Interviewer: The target is a Uma2 family endonuclease from Asanoa: MTTPYSVDALFDMPDDGNRREIFNGSLLVTPPPPLPHAVATANLRDRLYDQAPRHLRVVEGVGVYANEHNYFIPDLVVLPQEVLKGNAPGARPYETLLVVEVVSPSNASNDLVIKRDYYARFKIPEYWIADRRDQSLTILHLGNDDRYADRAVLHPGDVWRSNFPFPLRIDPAEIF

The starting minibinder is: SELEDLKEQIKFTKKYIKWFPEDFEDFVKRDPDVTKEDFESFIEDHEELIELLENFIKKYEKAQ

Backbone model:
Amino acid sequence: MTTPYSVDALFDMPDDGNRREIFNGSLLVTPPPPLPHAVATANLRDRLYDQAPRHLRVVEGVGVYANEHNYFIPDLVVLPQEVLKGNAPGARPYETLLVVEVVSPSNASNDLVIKRDYYARFKIPEYWIADRRDQSLTILHLGNDDRYADRAVLHPGDVWRSNFPFPLRIDPAEIF
Amino acid sequence: SELEDLKEQIKFTKKYIKWFPEDFEDFVKRDPDVTKEDFESFIEDHEELIELLENFIKKYEKAQ
């Protein structure tokens, strides 16, 4: 039986450029994303940032520290600016309003299944999946059964309007 | 604990929605198509989140 990984153990590891996440004590190591992933992430960040009120930030690569055995690094996080002024190893799930994952063919199962379950478990209010395989954007809202409910699935040319986490409009054509 | 995290999330959400009226003027400068009704709907959406979290607290306390 292997000892569960903790956040403390994670931060003692050498920085080799890989992303390290912990799901219920299990370590997931992923290499830096390829250029199309990074471009999609930046495009979505820019679209959200342009529309966000000044007290919110849309940031890339912020850790989300749920507890000692659960540490996530969503591609994007929307959170209040004040959270970023502290010394914490990451934002708490209750400090986040929206998390986004950009999915590639090589890791789609992990992002769609594992993270969907864990983000809902820790009560992150909204989760978006930007899937490069079909250029879709899936909008998930936290439901009353500890699971996300699909609010919408959008394709290029579909304009989504929402007032959570702030008044915003998005078309997947702007991301991909 | 999960109960403490839920209480913190409710507190955080209540604090957060108090900031939006102060941001409305600056926000409209960026996107003049945003209406007062959009901001009212934003508030309602966050109040619904608070209700959802309160229901989770009730479920957690009932299971104790």
């Amino acid at each position: 039986m292997t000892t569960p990984y903790s956040v403390d153990a994670l931060f003692d590891m050498p920085d080799d450029g890989n992303r390290r996440e912990i799901f219920n004590g299990s370590l997931l190591v992923t290499p830096p994303p390829p250029l199309p992933h990074a471009v999609a992430t930046a495009n979505l960040r820019d679209r959200l940032y342009d529309q966000a009120p000044r007290h919110l930030r849309v940031v890339e690569g912020v850790g989300v520290y749920a507890n000692e055995h659960n540490y996530f690094i969503p591609d994007l996080v929307v959170l209040p600016q004040e959270v970023l002024k502290g010394n914490a190893p990451g934002a708490r799930p209750y400090e986040t309003l929206l998390v986004v994952e950009v999915v590639s063919p090589s890791n789609a199962s992990n992002d769609l299944v594992i993270k969907r379950d864990y983000y809902a478990r820790f009560k992150i209010p909204e989760y978006w999946i930007a899937d490069r395989r079909d250029q879709s954007l899936t909008i998930l809202h936290l439901g009353n059964d500890d699971r996300y409910a699909d609010r919408a699935v959008l394709h290029p040319g579909d304009v989504w309007r929402s007032n959570f986490p702030f008044p915003l409009r998005i078309d997947p054509a702007e991301i991909f | 604990s999960e109960l403490e995290d839920l209480k913190e999330q409710i507190k955080f959400t209540k604090k957060y929605i108090k900031w939006f009226p102060e941001d409305f003027e600056d926000f409209v400068k960026r996107d003049p198509d945003v209406t007062k009704e959009d901001f009212e709907s934003f508030i309602e959406d966050h109040e619904e989140l608070i209700e959802l979290l309160e229901n989770f607290i009730k479920k957690y306390e009932k299971a104790q």

Designer: Every structure and outcome here is a computed prediction, with no laboratory measurement behind it.

Interviewer: The first step is D45E, in the binder's second helix, where the aspartate rests against target F164. Is the variant a tighter or a looser binder?

Designer: Tighter, by prediction, so it becomes the running best. Glutamate still meets F164, while binder D23 and F27 lose some contacts. The extra length may suit the site, but the contacts don't explain the gain.

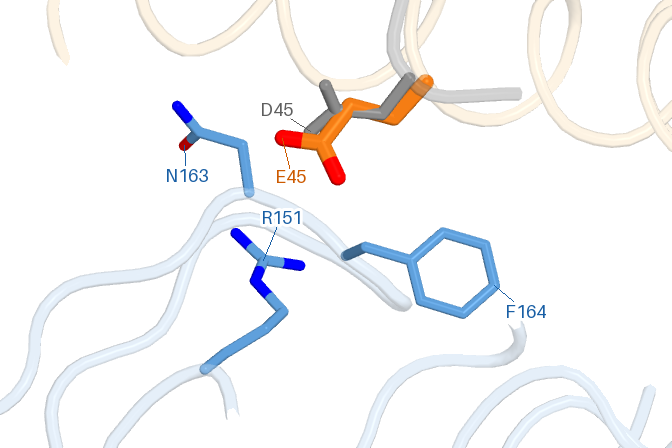
D45E beside target R151, N163 and F164, with the old side chain gray, the new one orange and the target's residues blue. In every panel, a dashed line is a polar contact in that particular model; the text goes by what most predictions agree on, which may be fewer bonds.

Interviewer: In the binder's first helix, F12 lies against target P80, V83 and E95. Is F12L likely to hurt the interaction?

Designer: No, predicted binding stays about the same, so the running best stands. Leucine touches target Y94 and E95, which suggests the ring is dispensable.

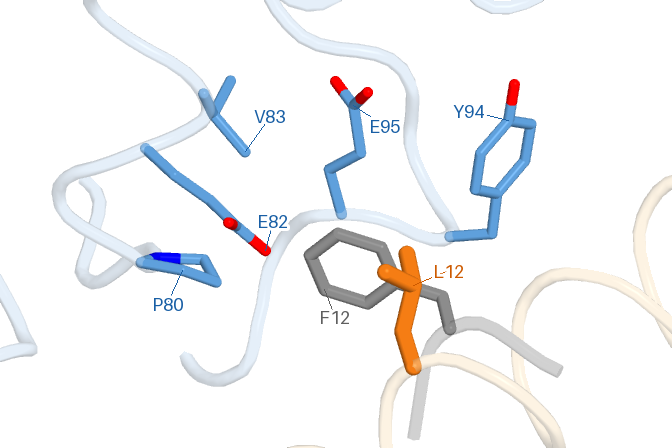
F12L with target P80, V83, Y94 and E95.

Interviewer: Binder R30, in the first helix, grazes target D50 through P53. K59, in the second, hydrogen-bonds to target N144's backbone and pairs with D146. Is binding preserved, improved or reduced following R30Y with K59Y?

Designer: Greatly reduced in the prediction, and both are dropped. The variant can't be placed reliably, so its contacts are unknown. Trading flexible, positive side chains for rings could be costly at either site.

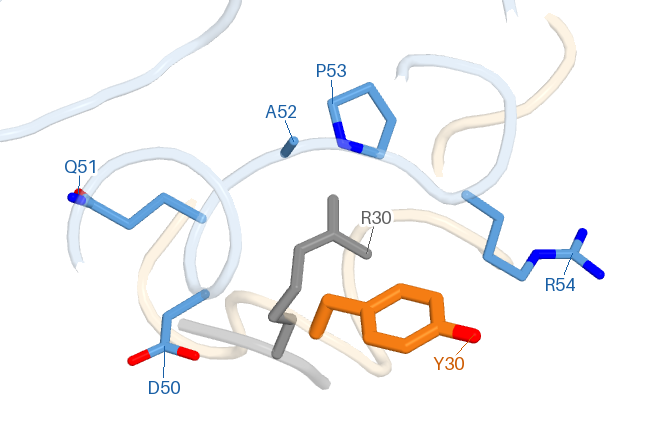
R30Y overlaid on the earlier design's pose, with target D50 through R54.

Interviewer: F12V puts a small, branched side chain where the binder's ring meets target P80, V83 and E95. Tighter or looser than the running best?

Designer: Neither; modelled affinity roughly matches, and F12 stays. Valine only brushes target Y94, so filling this patch seems to matter little.

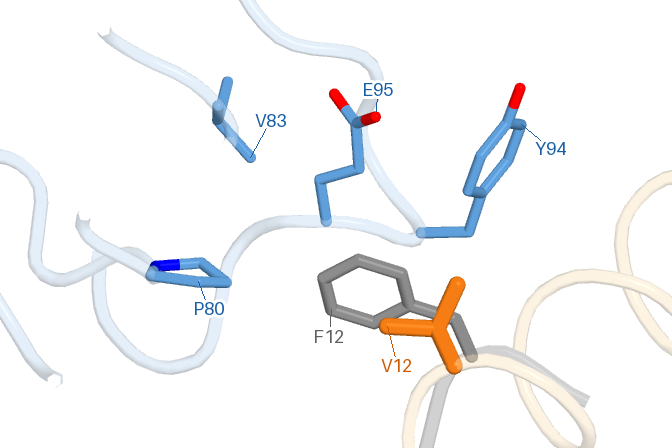
F12V with target P80, V83, Y94 and E95.

Interviewer: F20, in the binder's first helix, sits against target P53 and H55. Is F20N likely to hurt?

Designer: Yes, it is predicted to hurt badly, and it is discarded. Asparagine makes no lasting target contact. Elsewhere, binder D38 gains a salt bridge to target R161, and binder F56 loses target L142. Uncompensated loss of nonpolar packing is a plausible cause.

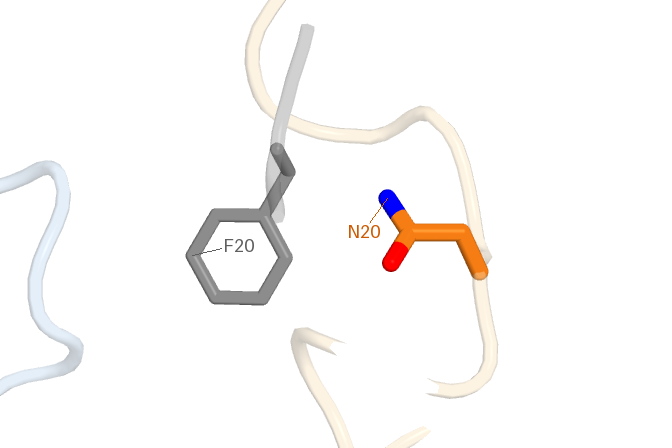
F20N with the old binder overlaid on the new pose and no target residue near enough to draw.

Interviewer: The next step pairs F20S, removing that same ring, with F42Y in the second helix, where binder F42 touches target N163, P165, F166 and P167. Is binding preserved, improved or reduced?

Designer: Preserved, as computed, and neither is adopted. Serine has no stable partner, while tyrosine keeps P165 through P167 and hydrogen-bonds to target H55. That bond may offset the missing ring, though neither mutation appears alone.

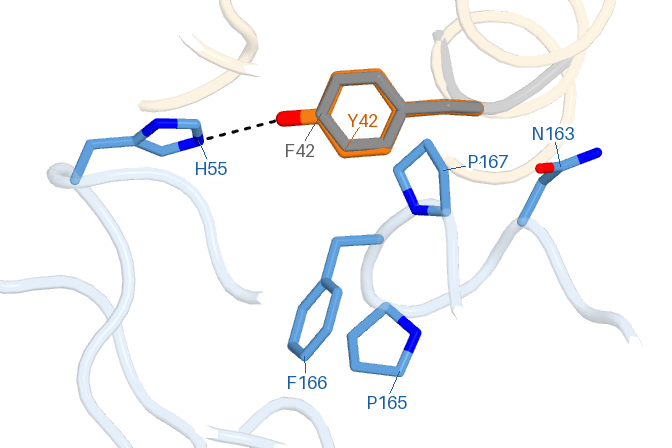
F42Y with target H55, N163, P165, F166 and P167.

Interviewer: Y16, in the binder's first helix, hydrogen-bonds to target H55 and leans on H55 and L56. Does Y16V bind more tightly or more loosely?

Designer: Neither, by prediction, so Y16 remains. Valine just skims target P80, while binder W19 gains contact there, perhaps making up for the tyrosine.

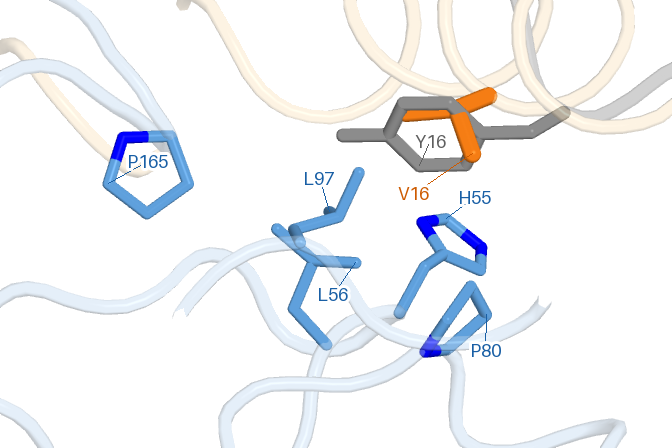
Y16V with target H55, L56, P80 and L97.

Interviewer: Would F20L hurt, replacing the binder's ring against target P53 and H55?

Designer: No, the modelled interaction holds about level, and the running best is unchanged. Leucine settles against target L56, as does binder F42. Its nonpolar character may let it pack where asparagine doesn't.

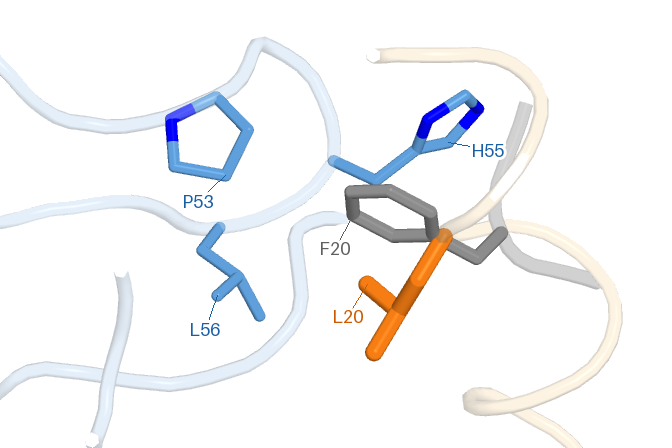
F20L with target P53, H55 and L56.

Interviewer: F12N puts a polar amide where the binder touches target P80, V83 and E95. Is binding preserved, improved or reduced?

Designer: Predicted binding is preserved, and F12 stays. Asparagine hydrogen-bonds to the backbone of target Y94, so this position apparently needn't be hydrophobic.

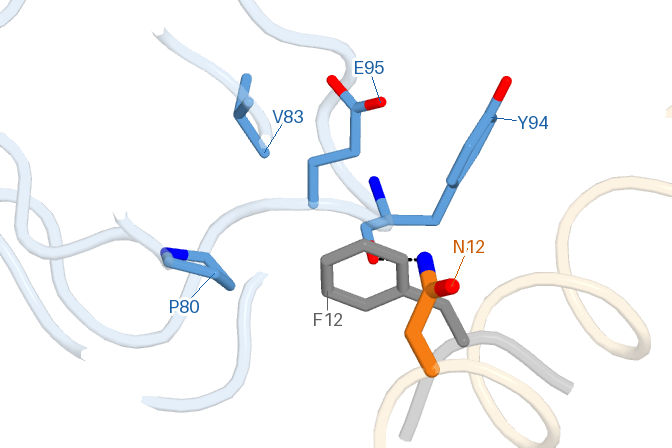
F12N with target P80, V83, Y94 and E95.

Interviewer: D31, in the binder's loop, forms a salt bridge with target R169. S41, in the second helix, touches and hydrogen-bonds to target N163. Is D31E with S41A tighter or looser?

Designer: Looser in the prediction, so both are set aside. Glutamate loses the bridge and only grazes target D50 and Q51. Alanine still touches N163 but has no hydroxyl for the bond. Either loss might contribute, and this step can't separate them.

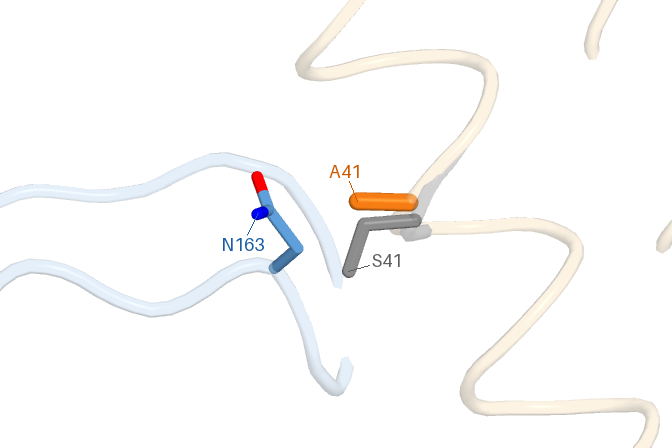
S41A beside target N163.

Interviewer: F12R brings a positive charge to the binder's contact with target P80, V83 and E95. Is that likely to hurt?

Designer: No, expected binding is about the same, and it isn't kept. Arginine lies along target Y94 and E95 and forms a salt bridge with E95. Even a complementary charge seems to add little at this tolerant position.

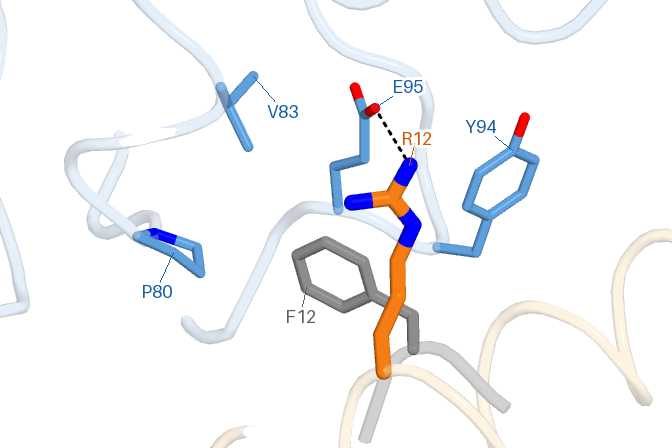
F12R with target P80, V83, Y94 and E95.

Interviewer: Binder E45 rests on target F164. Is binding preserved, improved or reduced following E45L?

Designer: Preserved, by prediction, so glutamate stays. Leucine touches target N163 and F164. Since it matches glutamate, which beats aspartate, hydrocarbon surface may count for more than charge here.

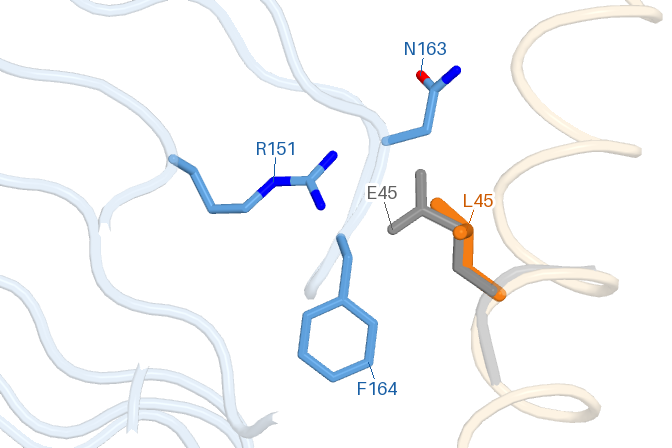
E45L with target R151, N163 and F164.

Interviewer: F56, late in the binder's second helix, nestles among target K123, L142, N144 and D146. Is F56H tighter or looser than the running best?

Designer: Far looser, as modelled, and it is rejected. Histidine keeps K123 and N144 and hydrogen-bonds to D146, but loses L142. The site probably favors a larger, more hydrophobic ring over an added polar bond.

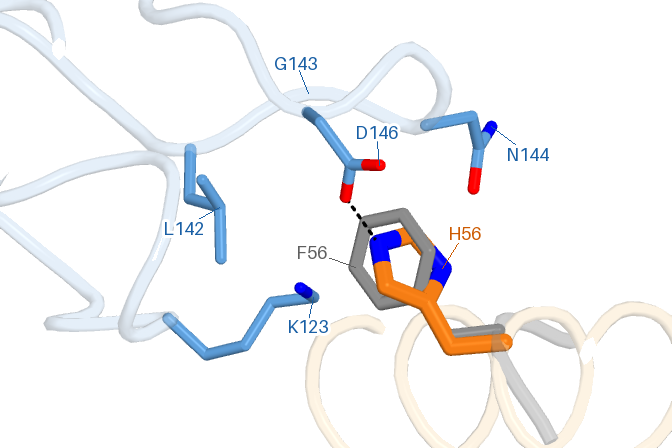
F56H with target K123, L142, N144 and D146.

Interviewer: Binder F27, in the first helix, touches target P53 and P167, while P32, in the loop, has no regular partner. Would F27L with P32S hurt?

Designer: No, the pair is predicted to help, and it joins the running best. Leucine keeps both target prolines, and serine has no steady partner either. Binder K15 and D33 now reach target E82 and R169, respectively, and binder R30 hydrogen-bonds to target D50's backbone. A smaller side chain or a freer loop might ease the fit, but neither mutation can be credited alone.

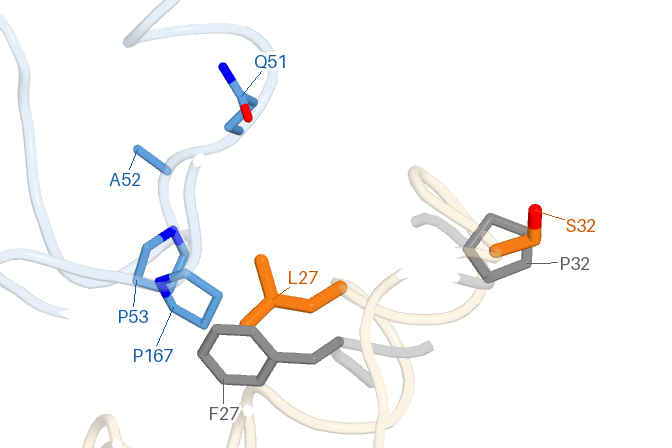
F27L and P32S with target Q51, A52, P53 and P167.

Interviewer: In the binder's first helix, D5 lightly brushes target R92 and Y94, and Y16 now lies on target P80 and L97. Is binding preserved, improved or reduced following D5V with Y16F?

Designer: Reduced in the prediction, so neither carries forward. Valine skims Y94, and phenylalanine keeps both partners and adds target L56. Binder K15 and D33 lose their new contacts, and binder F42 leaves target P53. Those losses may matter, but which mutation causes them is unclear.

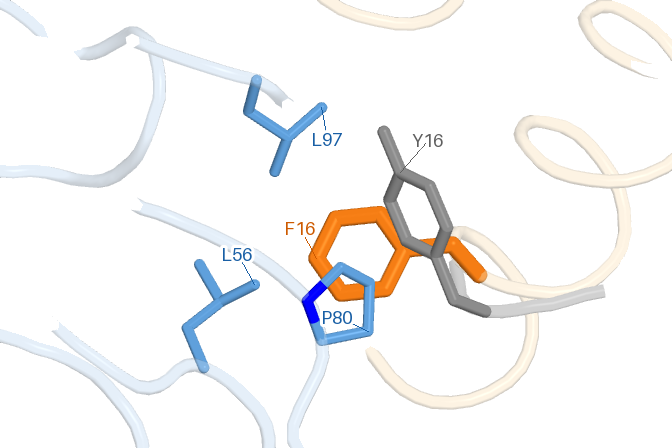
Y16F with target L56, P80 and L97.

Interviewer: D31N neutralizes the binder's loop aspartate that pairs with target R169. Tighter or looser?

Designer: Neither; computed affinity is about equal, and D31 stays. Asparagine gives up the salt bridge and scarcely reaches target Q51. The bridge therefore looks dispensable, hinting that the earlier D31E and S41A setback has another cause.

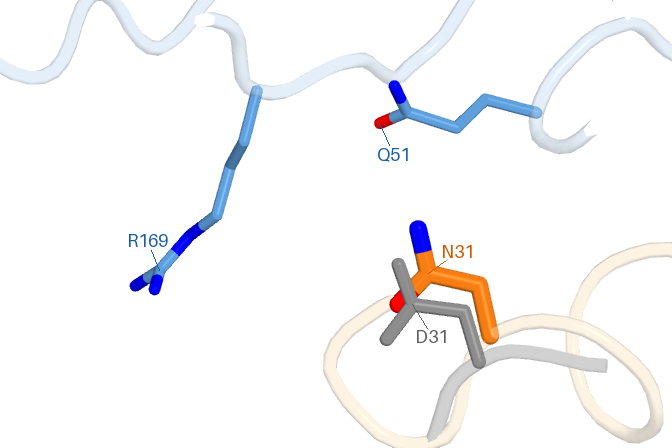
D31N with target Q51 and R169.

Interviewer: Binder R30 now hydrogen-bonds to the backbone of target D50 and A52. Is R30G likely to hurt?

Designer: Yes, severely by prediction, so arginine stays. Glycine holds no target contact, and binder K15, D33 and F42 lose contacts too. The missing hydrogen bonds are a likely reason, and glycine may also loosen the end of the helix.

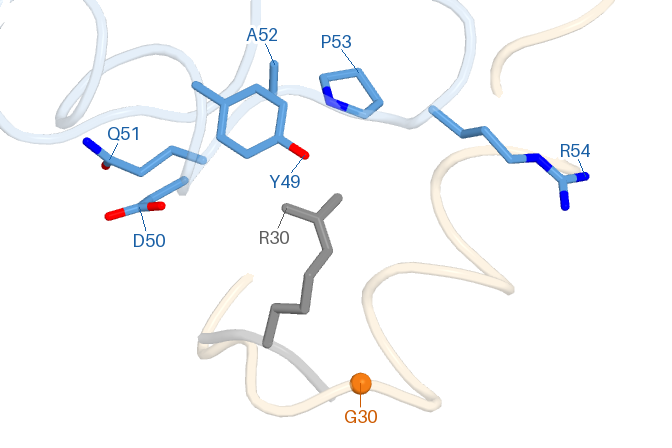
R30G with target Y49 through R54.

Interviewer: In the running best, F20 touches target L56. Is binding preserved, improved or reduced following F20W?

Designer: Improved, as predicted, making this the running best. Tryptophan lies against target P167, while binder Y16 gains target L56 and binder W19 gains target P80 and E82. Binder L6, K15 and S41 give up some interactions. The bigger ring may help the neighboring aromatics settle against the target.

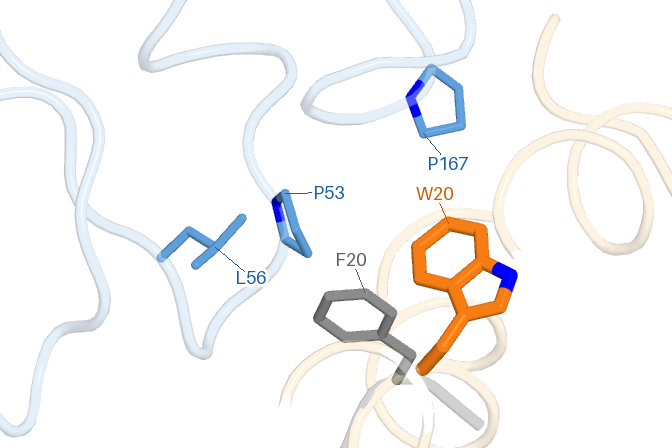
F20W with target P53, L56 and P167.

Interviewer: Which design is best overall?

Designer: The one carrying F20W, F27L, P32S and D45E. It is predicted to bind far better than the start, with a confidently modelled interface: SELEDLKEQIKFTKKYIKWWPEDFEDLVKRDSDVTKEDFESFIEEHEELIELLENFIKKYEKAQ

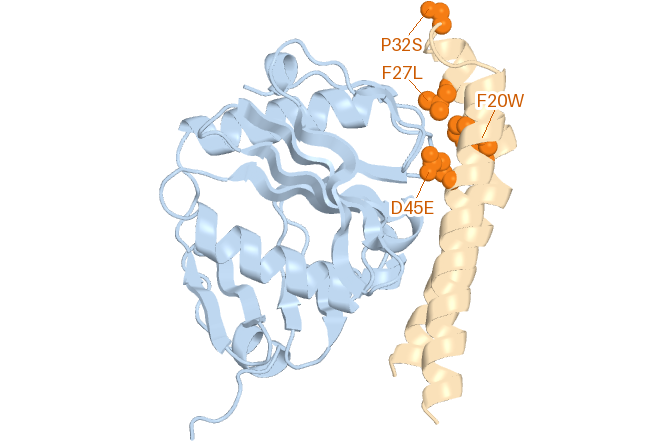
The whole final complex, with the target pale blue, the binder pale orange and the side chains that differ from the start as orange spheres.

Interviewer: What does this target want from a binder?

Designer: The predictions favor nonpolar packing from both helices, supported by hydrogen bonds to the target's backbone. The clearest preferences are phenylalanine at binder position 56, near target K123 and N144; arginine at 30, reaching the backbone of target D50 and A52; and a hydrophobic residue at 20, with tryptophan against target P167 the best tried. They also favor glutamate or leucine at 45, beside target F164, and leucine at 27 together with serine at 32.

Binder position 12 accepts varied chemistry despite its contacts, 16 tolerates valine, and 31 doesn't need its charge. The predictions argue most strongly against histidine at 56, glycine at 30 and asparagine at 20, although serine at 20 is tolerated alongside F42Y. They also disfavor R30Y with K59Y by a wide margin and, less sharply, D31E with S41A and D5V with Y16F.